User: The target is the J domain of chaperone protein dnaJ 72 from Arabidopsis thaliana. Where does this antibody Fv sit on it?

Target: DHYQVLGVTRNATKKEVKDAFRRLAIKYHPDKHAQSPEHVRHNATVRFKLVSEAYEVLNDDLKRASYNAGS

Starting design: VH: EVQLVQSGAEVKKPGESLKISCKGSGYTFSIFAIGWVRQMPGKGLEWMGYILPFISLIRYSEKFKVQVTISADKSISTAYLQWSSLKASDTAMYYCARIDYDDNTYIGMSVWGQGTLVTVSS VL: DIVMTQTPLSLSVTPGQPASISCRSSQSLLHSDGKNYLHWYLQKPGQSPQLLIYEASNRFSGVPDRFSGSGSGTDFTLKISRVEAEDVGVYYCMQTFRIPETFGQGTKVEIK

Predicted structure:
Amino acid sequence: DHYQVLGVTRNATKKEVKDAFRRLAIKYHPDKHAQSPEHVRHNATVRFKLVSEAYEVLNDDLKRASYNAGS
Amino acid sequence: EVQLVQSGAEVKKPGESLKISCKGSGYTFSIFAIGWVRQMPGKGLEWMGYILPFISLIRYSEKFKVQVTISADKSISTAYLQWSSLKASDTAMYYCARIDYDDNTYIGMSVWGQGTLVTVSS
Amino acid sequence: DIVMTQTPLSLSVTPGQPASISCRSSQSLLHSDGKNYLHWYLQKPGQSPQLLIYEASNRFSGVPDRFSGSGSGTDFTLKISRVEAEDVGVYYCMQTFRIPETFGQGTKVEIK
């Protein structure tokens, strides 16, 4: 669930969504973990992709509306 | 609840093929790595490799890379361990386990399947 | 490959007494992030392994506080402050610092 991935409620404003994305994207960015042990790097890669996918949907009014309707 | 359920015990002859399964439930299967661990009779634990389905990543212990194939089917939340030609030395208990994290802290193999006993004998 | 050496390989303990298991790695498991990639597992008779300690000293959820892990670099210790009947089984240390991940040989703990 995209809302769970960003750690926001279904009522989150666009600002709240954007702020959550920025914080999580910095935390899991591949550059931050390039020298980490393999399992840590791969987990960060998974998290970064999930966060980016959630943001792509929730920061776009049409995509967000479609997502909410289909869920 | 998070569970891993493995396929049942197998009795095989040398040269036969085999594919055993590990089905995950109670969580989003594709975003966690599933590791495979071998335990030969009366012996300790051996790491075989893991698969992280979401990014299509597979890693093997070099010892097992030629001997087995690790795969997964995300649509049915199932990981597989497969032999094309079994040997008597493949007789062992095989465990799958989910590798867990808290935030970006490595936790380890926190959820284990019940094991699949594979017996290969002439 | 990083070789993990456990001592002793077998331990017989009077109920209520402490137990200590040593694990030595052939290379340092201390990463530049300040963490030791060394973990402890218990396999009770007839059961799948279970996680006890991760990253040298952190108890996994639900693990009793009589279990503690310590050490850094190449030398690690698991301690059980008061051994109970349910603690019987084989204890393994495991490193996840480098592929292939490796286990120690195991330490069998019995009640005498």

Advisor: It covers a mostly helical site, from target K27 to E53, with a loop at Q35, S36 and P37. Numbering is sequential along each chain, not by an antibody scheme. None of these antibodies has been made or tested; structures and binding effects alike are predicted. Each round is compared with the template, the best design so far.

User: What does heavy-chain F54R do?

Advisor: It comes out level with the start in the prediction. In CDR-H2, phenylalanine lies against target V46, K49 and L50. Arginine keeps only V46 but forms a salt bridge with target E53, apparently an even trade.

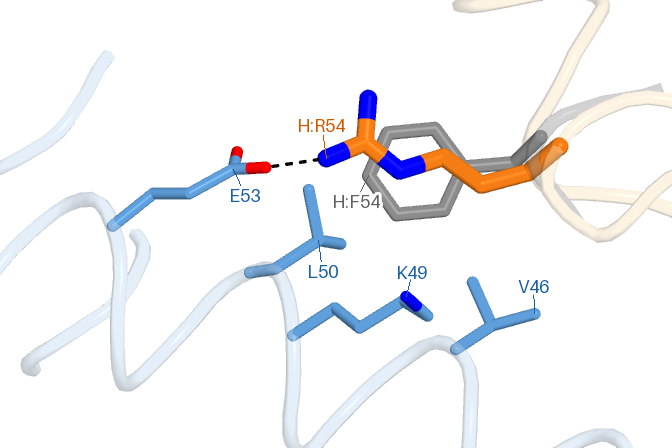
Heavy-chain F54R, with the old side chain gray, the new one orange, and target V46, K49, L50 and E53 blue. In every panel, a dashed line is a polar contact in that particular model; the text counts only contacts that most of the models share.

User: And heavy-chain N104L?

Advisor: That comes out ahead and becomes the template. The CDR-H3 asparagine touches target Y28 and hydrogen-bonds to H33 and N43, whereas leucine nestles against K27, Y28 and A44. Covering this partly nonpolar patch probably outweighs the lost hydrogen bonds.

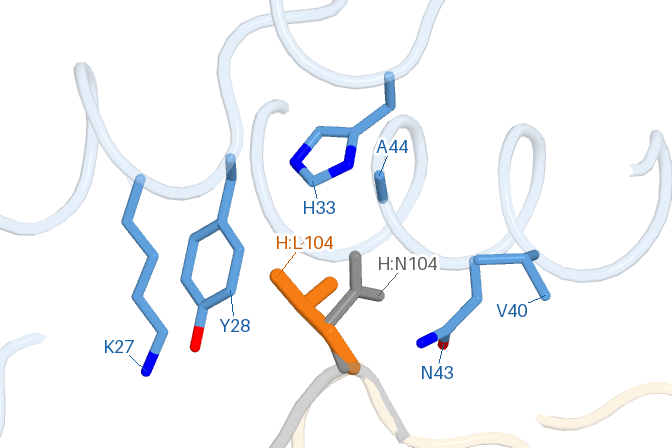
Heavy-chain N104L among target K27, Y28, H33, N43 and A44.

User: What about light-chain D33L?

Advisor: The prediction is about unchanged, so the template stays. Neither side chain at this CDR-L1 position keeps a lasting contact with the target, which may be why removing the charge matters little.

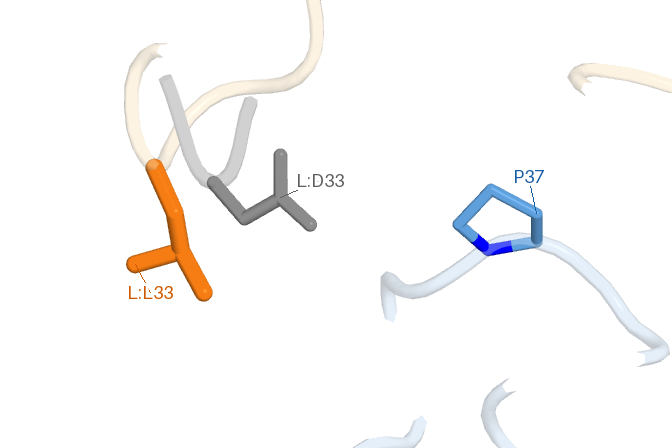
Light-chain D33L with target P37.

User: How does light-chain F97E fare?

Advisor: It ties with the template. Phenylalanine and glutamate both merely graze target P37 from CDR-L3, so there seems little to lose.

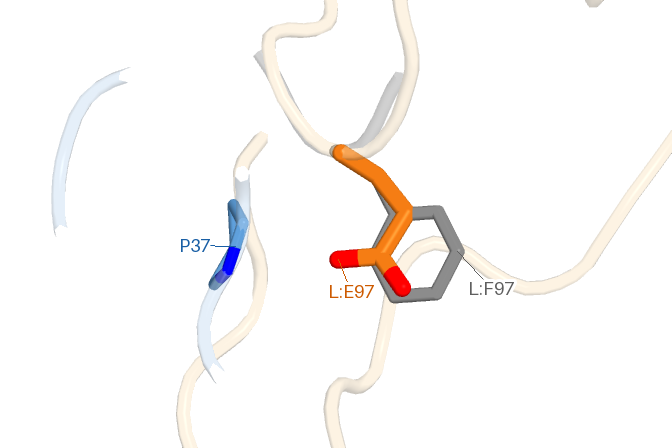
Light-chain F97E beside target P37.

User: What happens with heavy-chain L104G?

Advisor: It comes out behind in the prediction. Glycine gives up leucine's packing against target K27, Y28 and A44, and the backbone of heavy-chain D103 loses a hydrogen bond to target N43. The leucine may both fill space and steady the loop.

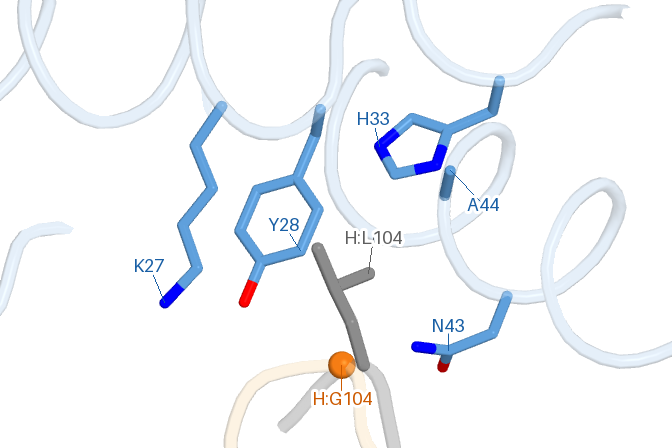
Heavy-chain L104G with target K27, Y28, N43 and A44.

User: And heavy-chain F54E?

Advisor: This round is a draw. Glutamate loses target L50 but still meets V46 and K49, adding a salt bridge and a backbone hydrogen bond to K49. Repulsion from nearby target E53 may offset part of that gain.

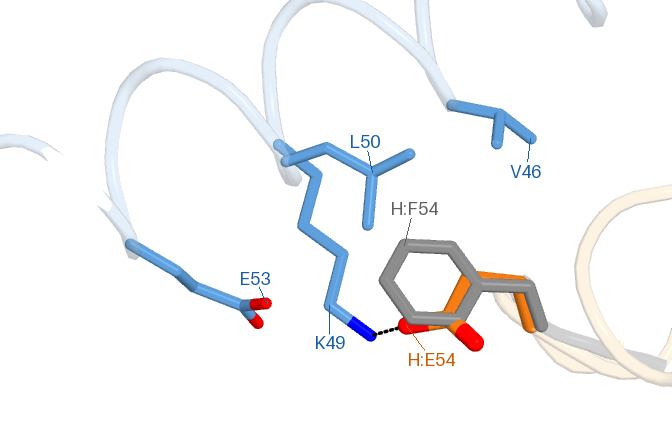
Heavy-chain F54E facing target V46, K49, L50 and E53.

User: What does light-chain H31M change?

Advisor: It comes out neither ahead nor behind. The CDR-L1 histidine hydrogen-bonds to the backbone of target Q35 and rests on S36 and P37. Methionine retains only P37, suggesting that the other contacts are dispensable here.

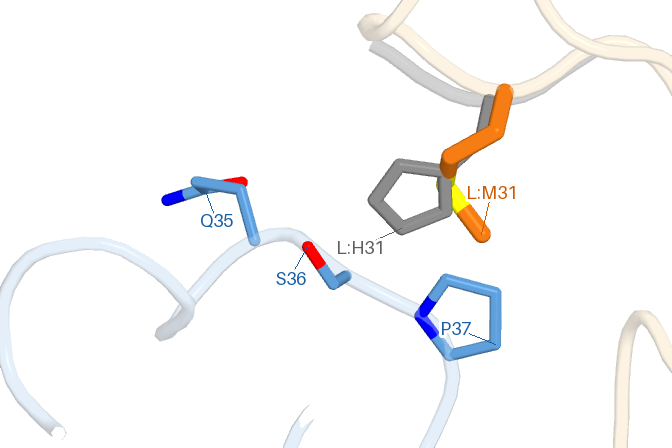
Light-chain H31M beside target Q35, S36 and P37.

User: And its neighbor, light-chain S32D?

Advisor: The prediction stays level. Neither serine nor aspartate engages the target steadily, so the added charge has no evident partner.

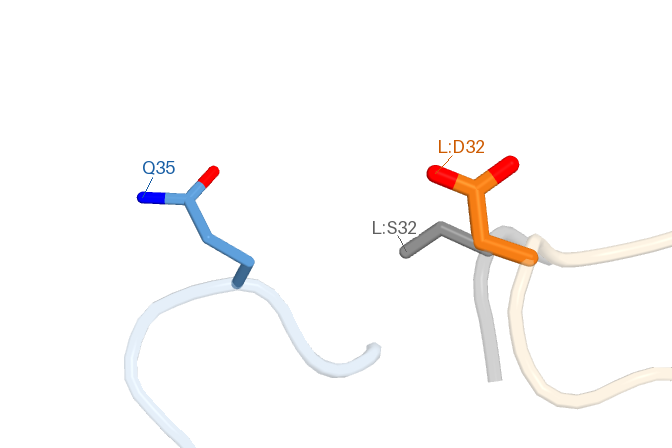
Light-chain S32D with target Q35.

User: What about heavy-chain F54W together with light-chain D33Y?

Advisor: The pair comes out behind. Tryptophan keeps target K49 and L50 but exchanges V46 for E53, while tyrosine, replacing an aspartate with no stable contact, only brushes target K32 and S36. The extra bulk may fit poorly, but neither substitution can be blamed alone.

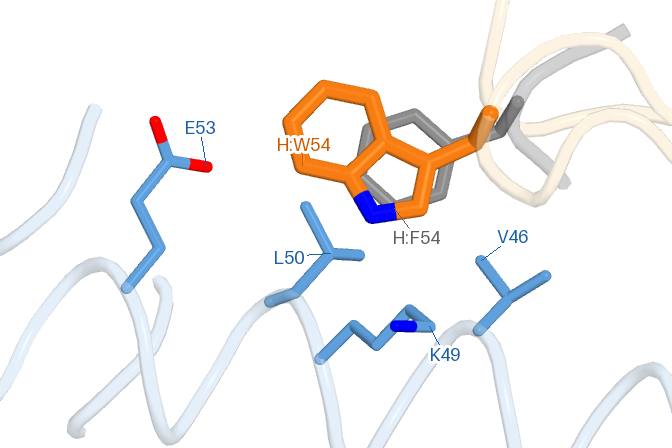
Heavy-chain F54W with target V46, K49, L50 and E53.

User: How does heavy-chain Y106V do?

Advisor: It finishes even, so the template still carries only heavy-chain N104L. Valine in CDR-H3 keeps tyrosine's contact with target H39 and adds V40, but heavy-chain Y101 loses its hydrogen bond to the H39 backbone. These and other small shifts seem to cancel.

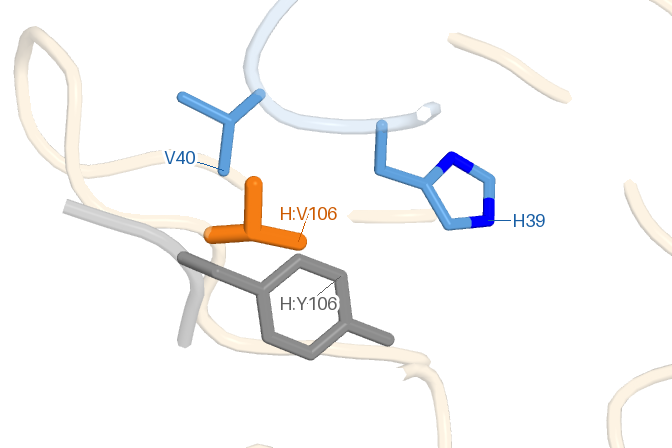
Heavy-chain Y106V beside target H39 and V40.

User: And light-chain H31Q with light-chain D33P?

Advisor: Together they come out ahead, and both enter the template. Glutamine hydrogen-bonds to target S36, where histidine bonds to the Q35 backbone. Proline, like aspartate, makes no lasting contact, though it may stiffen CDR-L1. Elsewhere, light-chain F97 settles against target P37, and heavy-chain Y101 and L104 reach target V40 and H33, respectively. The gain cannot be assigned to either substitution alone.

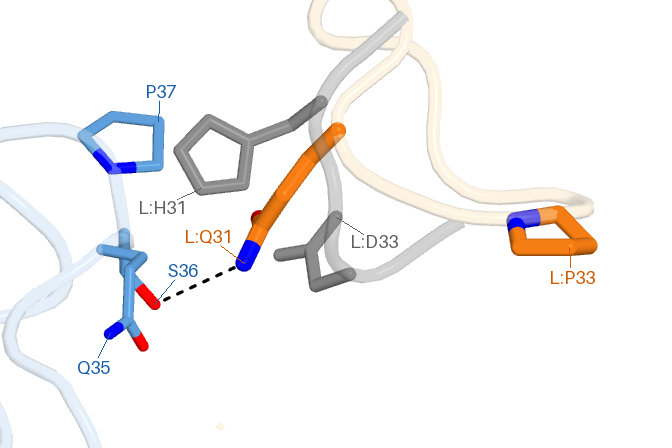
Light-chain H31Q and D33P with target Q35, S36 and P37.

User: What does heavy-chain D103Y do?

Advisor: The prediction puts it behind. This CDR-H3 aspartate forms a salt bridge with target K27, a hydrogen bond to Y28, and backbone hydrogen bonds to N43 and R47. Tyrosine simply leans on K27 and Y28, which apparently cannot replace that polar network.

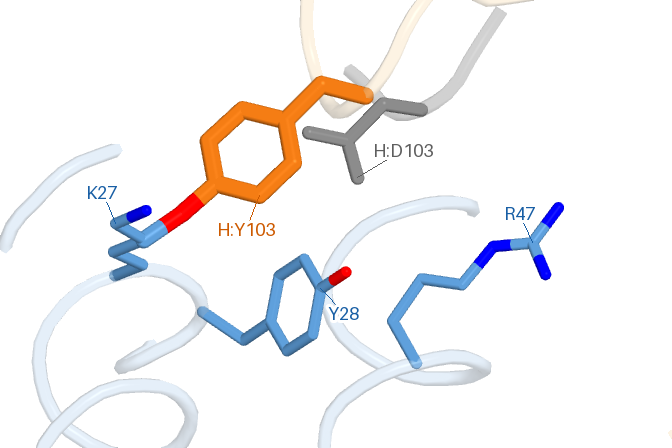
Heavy-chain D103Y among target K27, Y28 and R47.

User: And heavy-chain L52W?

Advisor: It comes out far ahead in the prediction and is carried forward. Leucine in CDR-H2 touches target H42 and V46, while tryptophan spans H39, H42, N43 and V46. Its broad ring covers successive turns of the helix, and heavy-chain Y50 also closes onto target H42. That coverage probably outweighs a few contacts lost elsewhere.

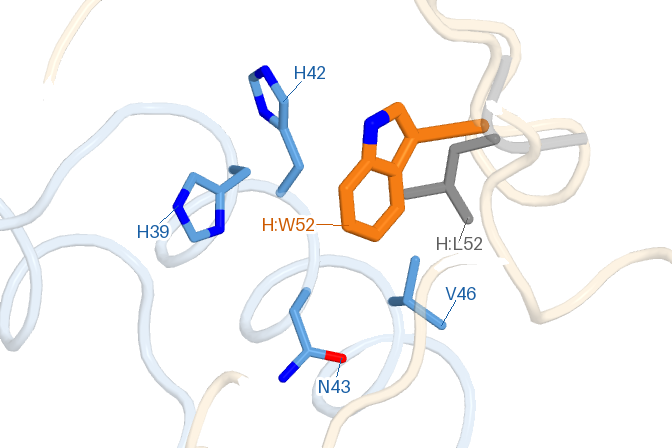
Heavy-chain L52W with target H39, H42, N43 and V46.

User: What about heavy-chain L104D?

Advisor: It falls behind the new template. Aspartate keeps target Y28 and H33 but loses K27 and A44, and forms no salt bridge with the lysine. Taken with asparagine and glycine, this suggests a preference for a hydrophobic side chain.

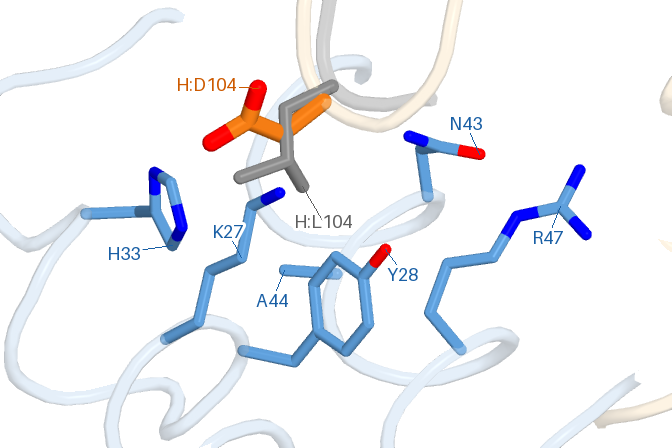
Heavy-chain L104D among target K27, Y28, H33 and A44.

User: How do heavy-chain Y50T and light-chain F97I fare together?

Advisor: They come out about level and are not kept. Threonine in CDR-H2 largely gives up target H39 and H42, and isoleucine scarcely reaches target P37. Heavy-chain W52 also loses target N43 and V46. New contacts may compensate, as heavy-chain I99 meets target H39 and light-chain Q31 reaches target Q35 and P37.

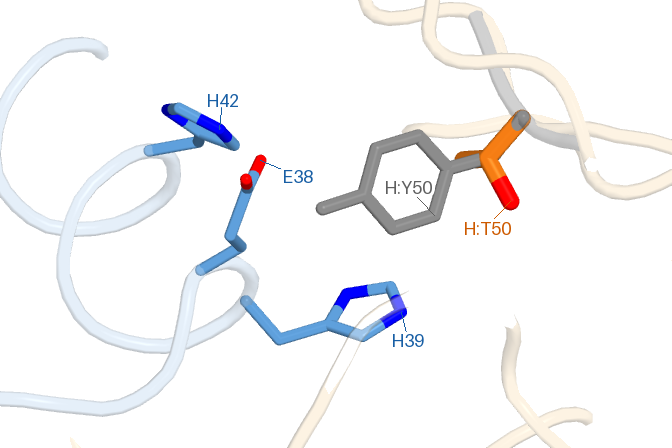
Heavy-chain Y50T beside target E38, H39 and H42.

User: And heavy-chain W52N?

Advisor: That comes out behind. Asparagine only skims target H42 and V46, leaving much of tryptophan's footprint uncovered. New contacts from heavy-chain Y50 and R59 to target H42 apparently do not make up the difference.

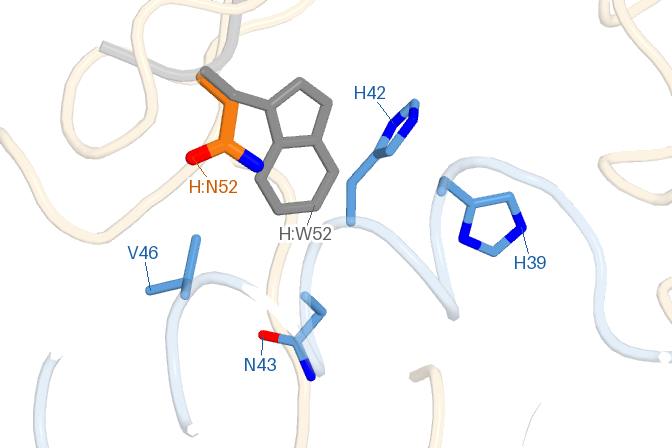
Heavy-chain W52N with target H39, H42, N43 and V46.

User: What happens with light-chain T96L?

Advisor: It comes out far behind in the prediction. This CDR-L3 threonine sits against target H39 and hydrogen-bonds to it through both side chain and backbone. Leucine still touches H39 but loses both bonds. It lacks the hydroxyl, and its bulk may push the histidine out of bonding position.

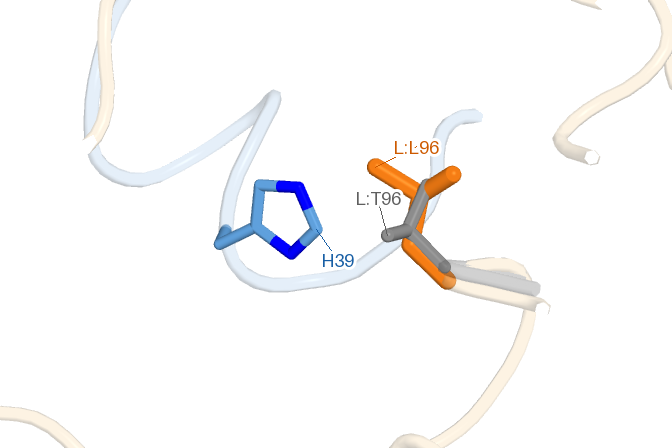
Light-chain T96L beside target H39.

User: And heavy-chain W52E?

Advisor: This substitution lands behind the template. Glutamate makes only glancing contact with target H42, N43 and V46, and light-chain T96 loses a hydrogen bond to target H39. As with asparagine, a smaller polar group seems a poor replacement for the ring.

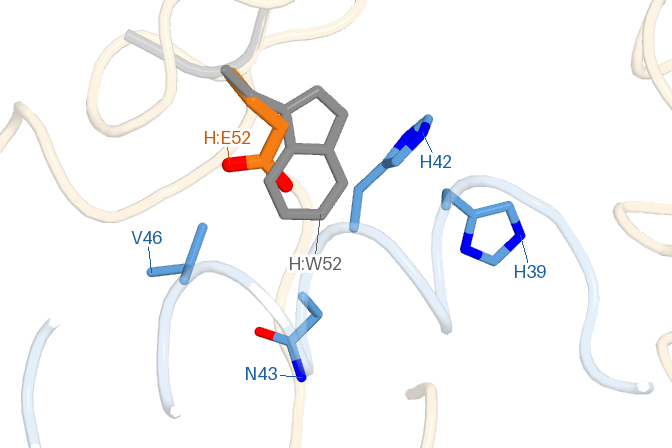
Heavy-chain W52E facing target H39, H42, N43 and V46.

User: Which design is best overall?

Advisor: The one combining heavy-chain L52W and N104L with light-chain H31Q and D33P. It comes out far ahead of the start, and its interface is predicted with confidence.

Its sequence: VH: EVQLVQSGAEVKKPGESLKISCKGSGYTFSIFAIGWVRQMPGKGLEWMGYIWPFISLIRYSEKFKVQVTISADKSISTAYLQWSSLKASDTAMYYCARIDYDDLTYIGMSVWGQGTLVTVSS VL: DIVMTQTPLSLSVTPGQPASISCRSSQSLLQSPGKNYLHWYLQKPGQSPQLLIYEASNRFSGVPDRFSGSGSGTDFTLKISRVEAEDVGVYYCMQTFRIPETFGQGTKVEIK

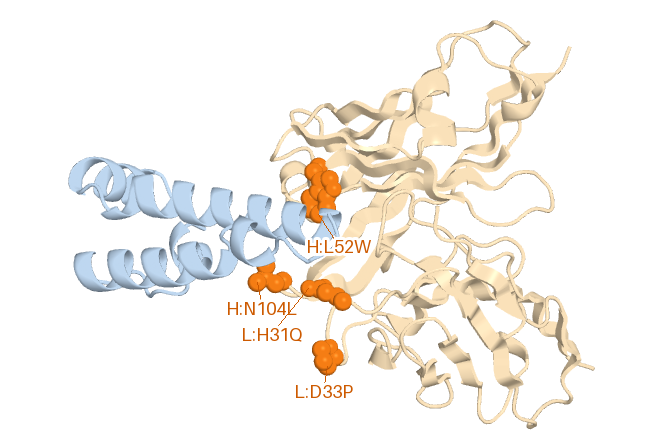
The whole final complex, with the target pale blue, the binder pale orange, and side chains that differ from the start as orange spheres.

User: What does this target want from a binder?

Advisor: The predictions favor a broad aromatic ring at heavy-chain 52, lying across target H39, H42, N43 and V46, and a hydrophobic side chain such as leucine at heavy-chain 104, against target K27, Y28, H33 and A44. They also favor specific polar partners: aspartate at heavy-chain 103 for target K27 and Y28, and threonine at light-chain 96 for target H39. Near the target loop, light-chain Q31 and P33 are favored as a pair.

Heavy-chain Y101 on target H39 and heavy-chain R59 paired with target E38 also belong to the modelled interface, though no round varies them. Heavy-chain 54 and 106 and light-chain 32 and 97 tolerate the single substitutions tried.

The predictions argue against small or polar residues at heavy-chain 52 and 104, against combining heavy-chain W54 with light-chain Y33, and against trading the hydrogen bonds of heavy-chain D103 or, above all, light-chain T96 for bulk.